User: What is the target, and where does the antibody sit on it?

Target: MPETKKIKINTEYIKLDQLLKFAGLTMTGGEAKTAVASGSVMVNGAPCLLRGKKIRAGDTVSYNGVVIEVISQ

Starting Fv: VH: EVQLVESGGGLVQPGGSLRLSCAASGFTLSDYYIDWVRQAPGKGLEWVADVFGNPIFRIYNQRFKGRFTLSVDRSKNTLYLQMNSLRAEDTAVYYCARENDFHGSLDYWGQGTLVTVSS VL: DIQMTQSPSSLSASVGDRVTITCKASQDIDDEVAWYQQKPGKAPKLLIYSASNLHTGVPSRFSGSGSGTDFTLTISSLQPEDFATYYCQQYYLLPETFGQGTKVEIK

Co-folded model of the target and the binder:
């Protein structure tokens, strides 16, 4: 079973690379860029190559066996 | 004291090869994406490639069709751009630049090294 | 690839003028735009990141705005050291691409 985290955001959105770092899936922005550029990150079930993709409450992001469910505060 | 210094430019004949160096000081090079950006004389800026060194991951502009290869020497805090099968249109000043870890823009640039490809 | 189109290609201005340079992306790139200043014989220098954020040490007369496809760099009161070429850059999607540049010349 993949690990699932619920991540609360208090803004309208968070950018994908920032979300990966904020959620602790990467330690740095460079690691987040690598994850996205390599095609390893899924947004709502589809690969996403856009490091600046706006992620909103209700979106699901997965990387490295972890599923993030983004929720509103 | 973040500094980047390019070297290895010079005159080379078409079809030749050249290896450029980008030596970093004041920071650990492998902790950042480092970009190569070139500028033909009198022209604008063109992104060539970037590399992250920890772990190594390379991204190339497909325009260069595998002619350019990046490598990182962590012990020398230096990265290299190997350029093969050079053409006249590769004549340019080549810059290395550091991507800011937060926003990704190029916050520190070297002074560039000139590559001239001519008979 | 995302094309970045700058306008104008060049302009002439006097010290004290308000200067506006625009950059248009071929697709929506949110706010993932940087602006650089380059003087002859020198490397580019970062001015603005994320469309509107002033890089550390850049004078407050520089500002950026826009989101989506249309972006603007403004110099509120042009100074002698501001005569240079300015480039926008998108870093939203690889490969990163630059505008063709805008040369700001003394009138």
């Amino acid at each position: 079973m993949p690990e699932t985290k619920k991540i609360k955001i208090n803004t309208e959105y968070i950018k994908l690379d920032q979300l990966l770092k904020f959620a602790g899936l990467t330690m740095t922005g460079g690691e987040a860029k690598t994850a996205v550029a390599s095609g390893s990150v899924m947004v709502n079930g589809a690969p996403c190559l856009l490091r600046g993709k706006k992620i909103r409450a209700g979106d699901t992001v997965s990387y490295n066996g972890v599923v993030i469910e983004v929720i509103s505060q | 004291e973040v500094q980047l210094v390019e070297s290895g430019g010079g005159l080379v004949q078409p079809g030749g090869s050249l290896r450029l160096s980008c030596a970093a000081s004041g920071f650990t090079l492998s902790d950042y994406y480092i970009d190569w950006v070139r500028q033909a004389p009198g022209k604008g800026l063109e992104w060539v490639a970037d590399v992250f060194g920890n772990p190594i991951f390379r991204i190339y502009n497909q325009r260069f069709k595998g002619r350019f290869t990046l490598s990182v020497d962590r012990s020398k805090n230096t990265l290299y751009l190997q350029m093969n099968s050079l053409r006249a249109e590769d004549t340019a000043v080549y810059y290395c630049a550091r991507e800011n870890d937060f926003h990704g823009s190029l916050d520190y640039w070297g002074q560039g090294t000139l590559v001239t490809v001519s008979s | 690839d995302i094309q970045m189109t700058q306008s104008p290609s060049s302009l002439s201005a006097s010290v004290g003028d308000r200067v506006t340079i625009t950059c248009k992306a071929s697709q929506d790139i949110d706010d993932e735009v940087a602006w650089y200043q380059q003087k002859p014989g020198k490397a580019p220098k970062l001015l603005i990141y994320s469309a509107s954020n002033l890089h550390t040490g850049v004078p407050s007369r520089f500002s950026g705005s826009g989101s989506g496809t249309d972006f603007t760099l403004t110099i509120s009161s042009l100074q002698p050291e501001d005569f240079a070429t300015y480039y926008c850059q998108q870093y939203y999607l690889l490969p990163e691409t630059f505008g063709q540049g805008t040369k700001v010349e003394i009138k």

Expert: It is an RNA-binding S4 domain-containing protein, possibly just one domain of it. The site spans the helical stretch from Gly29 to Ser38 and loop residues including Lys15 and Leu50 through Lys54. Numbering is sequential along each chain; antibody residues are marked VH or VL, and unmarked residues are the target's. All structures and outcomes here are computed predictions, untested by experiment.

User: What does VH Asp101→Met do? This CDR-H3 aspartate hydrogen-bonds to the backbone of Gly29 and Gly30.

Expert: Predicted affinity falls sharply, and no reliable binding arrangement emerges. A short carboxylate suits exposed backbone NH groups at the start of a helix, which methionine probably cannot satisfy.

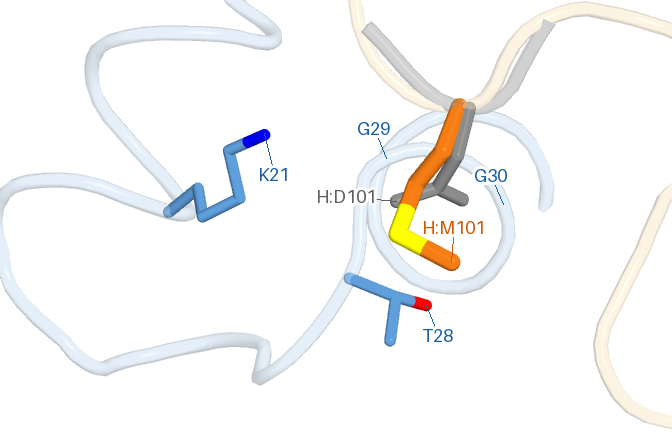
VH Asp101→Met overlaid on the earlier pose near Thr28, Gly29 and Gly30, with the old side chain gray, the new one orange and target residues blue. In every panel, a dashed line is a polar contact in that particular model; a bond that most other predictions lack is treated as absent in the text.

User: And VL Glu96→Trp, in CDR-L3? The glutamate forms a salt bridge with Lys33.

Expert: This is a predicted gain and becomes the working design. Tryptophan only grazes Lys33, so its contacts don't explain the result. With VH Asp50 and VH Glu99 already pairing with that lysine, another acid may be unnecessary.

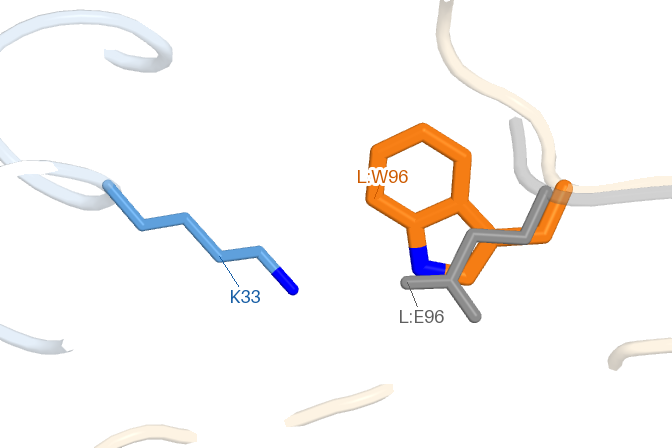
VL Glu96→Trp beside Lys33.

User: What about VH Phe52→Arg? That CDR-H2 ring rests against Gly30 and Glu31.

Expert: The calculation strongly disfavors it and finds no dependable pose. Despite the nearby Glu31, a flexible cation probably replaces a flat ring poorly over the exposed glycine.

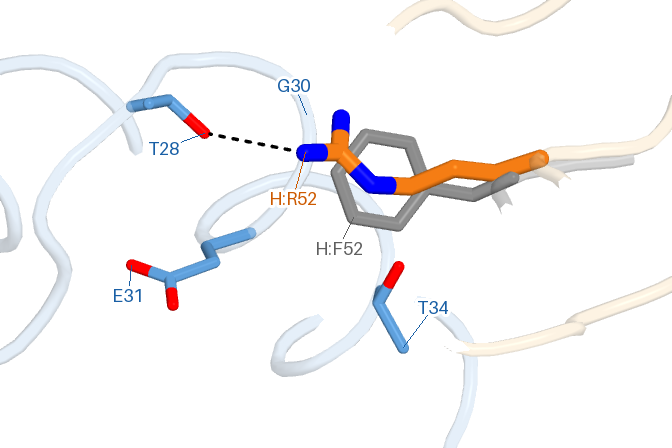
VH Phe52→Arg near Gly30 and Glu31.

User: How about VH Asp31→Asn + VH Ser105→Ala + VL Leu93→Pro? Only the leucine has a steady target contact, with Leu50.

Expert: Predicted affinity rises substantially, and the working design takes all three. The new VH residues still lack steady contacts, and the proline just brushes Leu50. Elsewhere, VH Asp101 now packs against Gly29, VL Asp31 pairs with Lys54, and VL Tyr92 reaches Gly52. Proline may stiffen CDR-L3 usefully, but no single mutation can be credited.

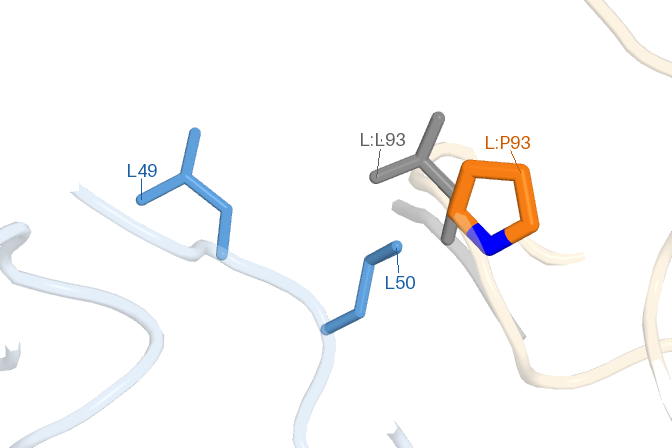
VL Leu93→Pro beside Leu49 and Leu50.

User: VL Tyr92 lies against Leu50, Gly52 and Lys53. What happens with VL Tyr92→Val?

Expert: It is a large predicted loss, leaving the binding arrangement uncertain. Valine is probably too small to cover this stretch of loop.

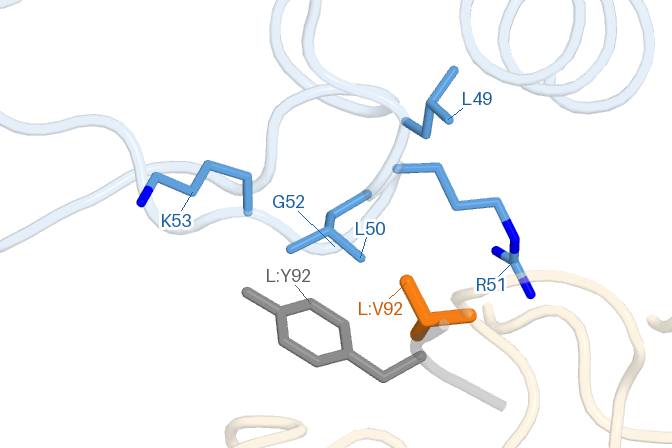
VL Tyr92→Val near Leu50, Gly52 and Lys53.

User: And VL Asp31→Ile, in CDR-L1, where the aspartate forms salt bridges with Lys15 and Lys54?

Expert: The design is predicted to bind much worse. Isoleucine leans on Lys54 but cannot pair with either lysine, suggesting that charge matters more than packing here.

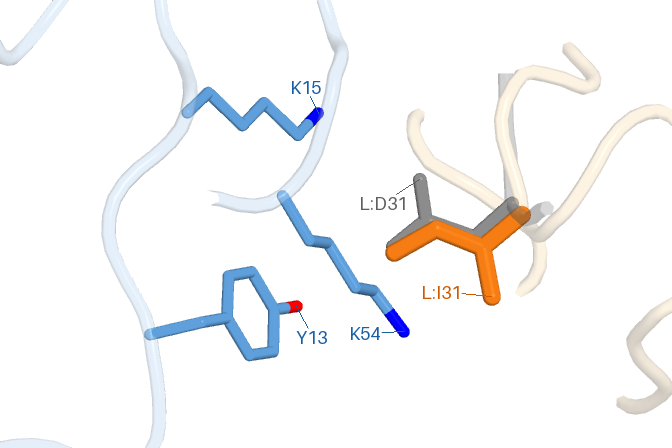
VL Asp31→Ile near Tyr13, Lys15 and Lys54.

User: What does VL Tyr92→Ile do at the contact with Leu50, Gly52 and Lys53?

Expert: It is predicted to be very harmful, with no trustworthy pose. As with valine, a branched hydrophobic side chain seems a poor substitute for a broad aromatic face.

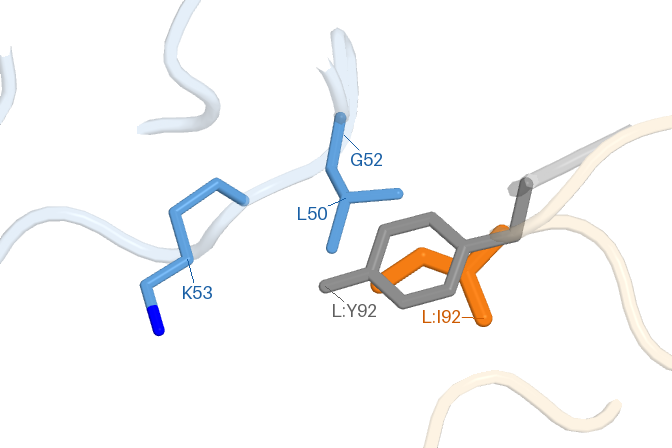
VL Tyr92→Ile near Leu50, Gly52 and Lys53.

User: VH Phe57, in CDR-H2, covers Thr34, Ala37 and Ser38. How does VH Phe57→Leu fare?

Expert: Predicted affinity drops steeply, and the antibody cannot be placed with confidence. These small residues likely offer a shallow helix surface that a ring covers better than leucine.

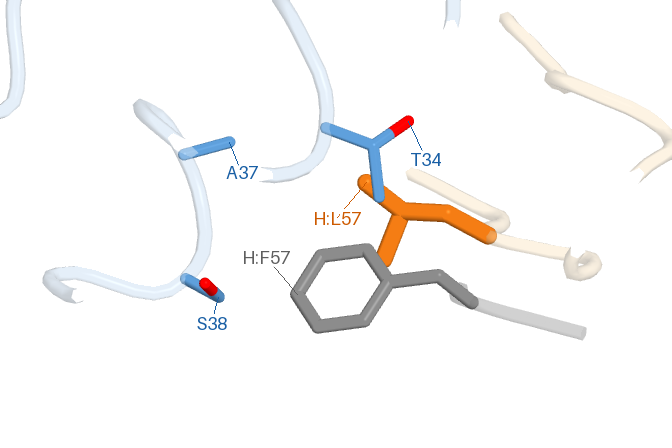
VH Phe57→Leu near Thr34, Ala37 and Ser38.

User: What about VL Leu94→Tyr? This CDR-L3 leucine has no consistent contact with the target.

Expert: The calculation favors it, and it joins the working design. Tyrosine both packs against Lys33 and hydrogen-bonds to it, although VH Asp101 loses a contact with Thr28. A ring with a hydroxyl plausibly suits lysine's hydrocarbon stem and polar tip.

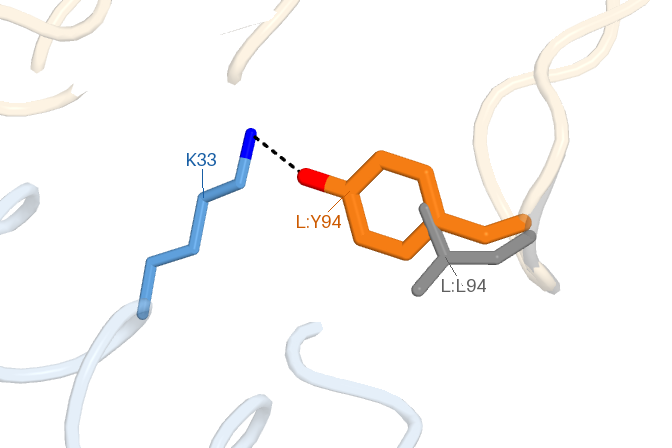
VL Leu94→Tyr beside Lys33.

User: And VH Phe102→Tyr? This CDR-H3 residue sits against Gln18 and makes a backbone hydrogen bond with it.

Expert: It is predicted to be harmless but no improvement, so phenylalanine stays. Tyrosine keeps the same contacts, and its hydroxyl apparently adds nothing.

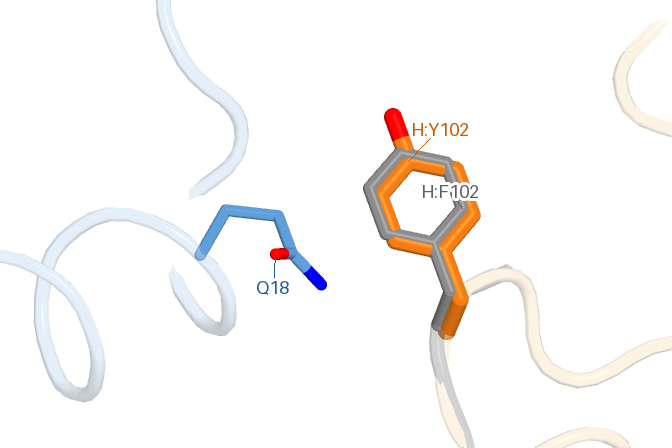
VH Phe102→Tyr beside Gln18.

User: What does VH Asp101→Tyr do? The aspartate now packs against Gly29 besides bonding to the Gly29 and Gly30 backbone.

Expert: The result is a large predicted loss. Tyrosine lies against Thr28 and Gly29 and bonds to the Gly29 backbone, but not to Gly30. Packing also disappears between VH Phe52 and Glu31, VH Phe102 and Gln18, and VL Tyr94 and Lys33. As with methionine, a bulkier neutral residue seems to fit this spot poorly.

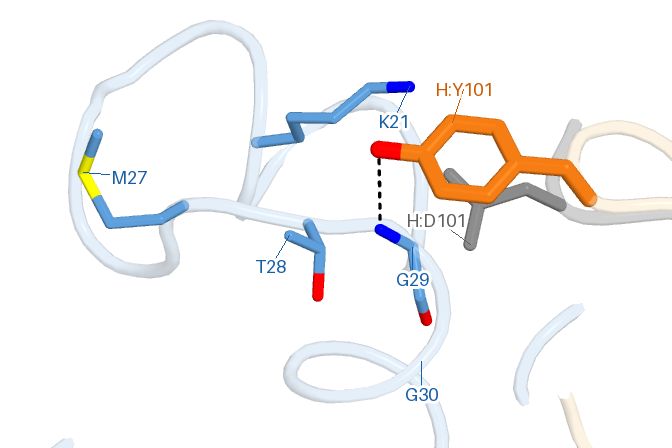
VH Asp101→Tyr near Thr28, Gly29 and Gly30.

User: VL Ser50, in CDR-L2, hydrogen-bonds to Lys15. What about VL Ser50→Glu?

Expert: Predicted affinity is essentially unchanged, and serine is kept. Glutamate makes a salt bridge with Lys15, perhaps adding little because VL Asp31 and VL Glu32 already engage it.

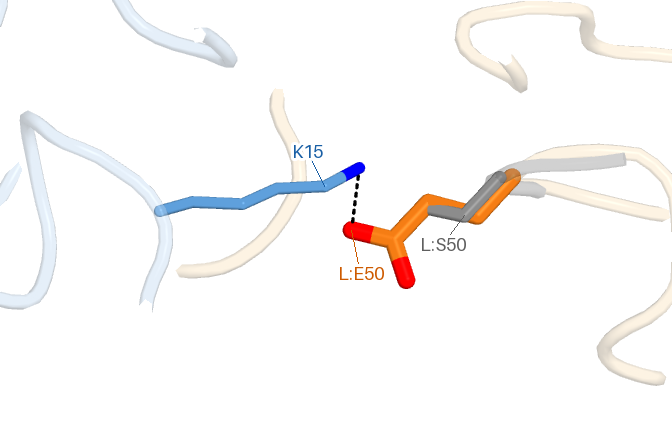
VL Ser50→Glu beside Lys15.

User: How does VL Asp30→Tyr fare? This CDR-L1 aspartate packs against Lys54 and forms a salt bridge with it.

Expert: It is strongly disfavored by the calculation. Tyrosine only skims Lys53 and Lys54. Salt bridges from VL Asp31 to Lys54 and VL Glu32 to Arg51 vanish, as does VH Phe102's backbone bond with Gln18. VH Asp101 gains a salt bridge with Lys21 and contact with Thr28, but these apparently cannot offset disrupting the acidic loop.

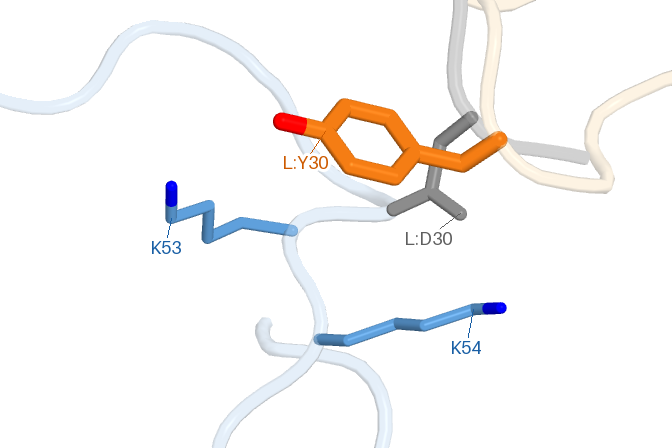
VL Asp30→Tyr near Lys53 and Lys54.

User: And VH Phe52→Leu + VH Phe57→Tyr + VH Asp101→Gly? Together the old residues touch Gly29, Gly30, Glu31, Thr34, Ala37 and Ser38.

Expert: This design is predicted to bind far worse and yields no credible pose. Losing a ring and the backbone-binding carboxylate could both matter, but the mutations' effects cannot be separated.

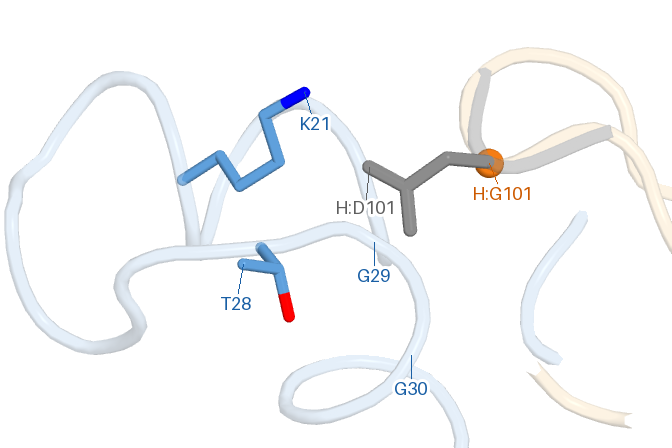
VH Asp101→Gly overlaid on the earlier pose near Thr28, Gly29 and Gly30.

User: What about VL Tyr92→Trp, again facing Leu50, Gly52 and Lys53?

Expert: Predicted affinity falls, though less than with valine or isoleucine. Tryptophan covers the same residues, while VH Asp101 gains a salt bridge with Lys21 and VL Trp96 packs against Lys33. However, VH Phe102 loses its backbone bond with Gln18, and VL Tyr94 its packing against Lys33. An aromatic face seems to preserve the local fit, but the larger ring may shift the antibody.

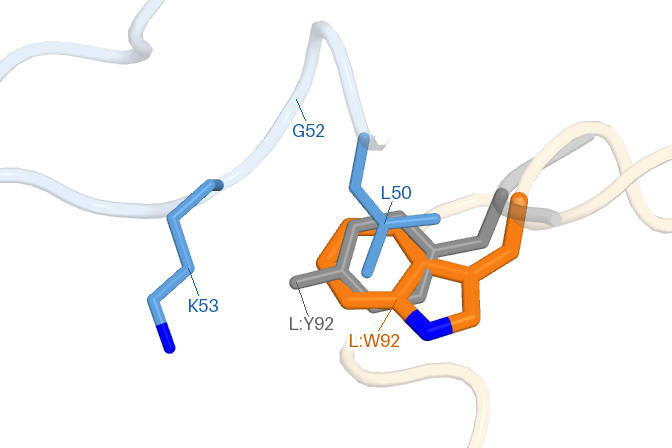
VL Tyr92→Trp near Leu50, Gly52 and Lys53.

User: And VL Asp31→Gln, at the salt bridges with Lys15 and Lys54?

Expert: It is predicted to be harmful, though less so than isoleucine. Glutamine offers only a hydrogen bond to Lys54. Arg51 trades its bonds with VH His103 and VL Glu32 for ones with VH Glu99 and VH Asp101, which also touches Thr28. Polarity appears to replace the charge only partly.

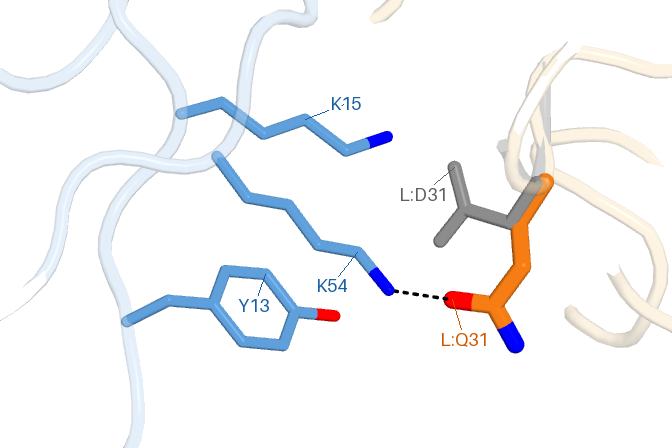
VL Asp31→Gln near Tyr13, Lys15 and Lys54.

User: What of VH Phe57→Pro + VL Tyr92→Leu + VL Tyr94→Trp? The old residues respectively touch the helix around Ala37, the loop around Gly52, and Lys33.

Expert: They bring a large predicted loss, with no well-defined pose. Removing the rings at VH Phe57 and VL Tyr92 fits the earlier losses there, but this design cannot apportion the effect.

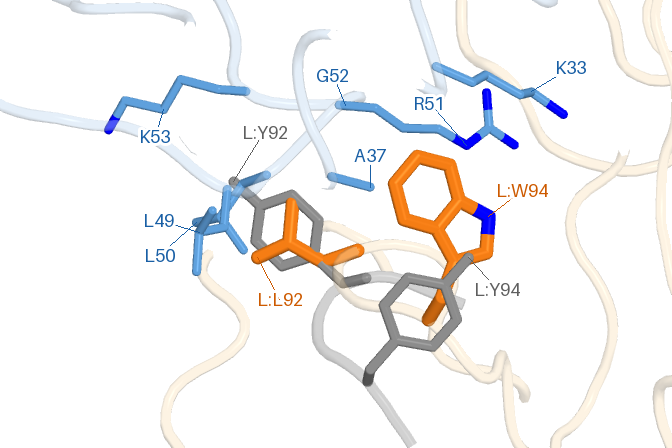
VL Tyr92→Leu + VL Tyr94→Trp near Lys33, Leu50, Gly52 and Lys53.

User: Which design is best overall?

Expert: The one carrying VH Asp31→Asn + VH Ser105→Ala + VL Leu93→Pro + VL Leu94→Tyr + VL Glu96→Trp. It is predicted to bind far better than the start, with a confidently modelled interface.

Its sequence: VH: EVQLVESGGGLVQPGGSLRLSCAASGFTLSNYYIDWVRQAPGKGLEWVADVFGNPIFRIYNQRFKGRFTLSVDRSKNTLYLQMNSLRAEDTAVYYCARENDFHGALDYWGQGTLVTVSS VL: DIQMTQSPSSLSASVGDRVTITCKASQDIDDEVAWYQQKPGKAPKLLIYSASNLHTGVPSRFSGSGSGTDFTLTISSLQPEDFATYYCQQYYPYPWTFGQGTKVEIK

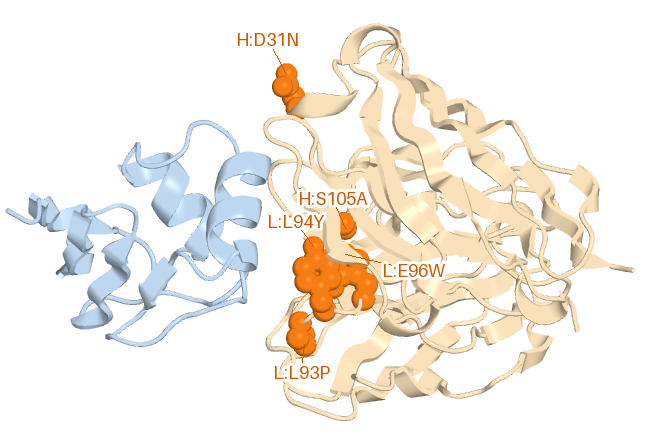
The whole final complex, with the target pale blue, the antibody pale orange and side chains that differ from the start as orange spheres.

User: So what does this target want from a binder?

Expert: The predictions favor short acids at VH Asp101, against the Gly29 and Gly30 backbone, and at VL Asp30 and VL Asp31, facing Lys54 and Lys15. They favor aromatic rings at VH Phe52 and VH Phe57 along the helix, and at VL Tyr92 over the Gly52 loop, where tyrosine beats tryptophan.

Around Lys33, they favor VL Tyr94 and VL Trp96 alongside VH Tyr33, VH Asp50 and VH Glu99, though those VH residues are never varied. VL Pro93 is supported only together with VH Asn31 and VH Ala105.

They argue against neutralizing the short acids or replacing the key rings with aliphatic or charged side chains. Extra acid beside an already paired lysine brings no predicted benefit.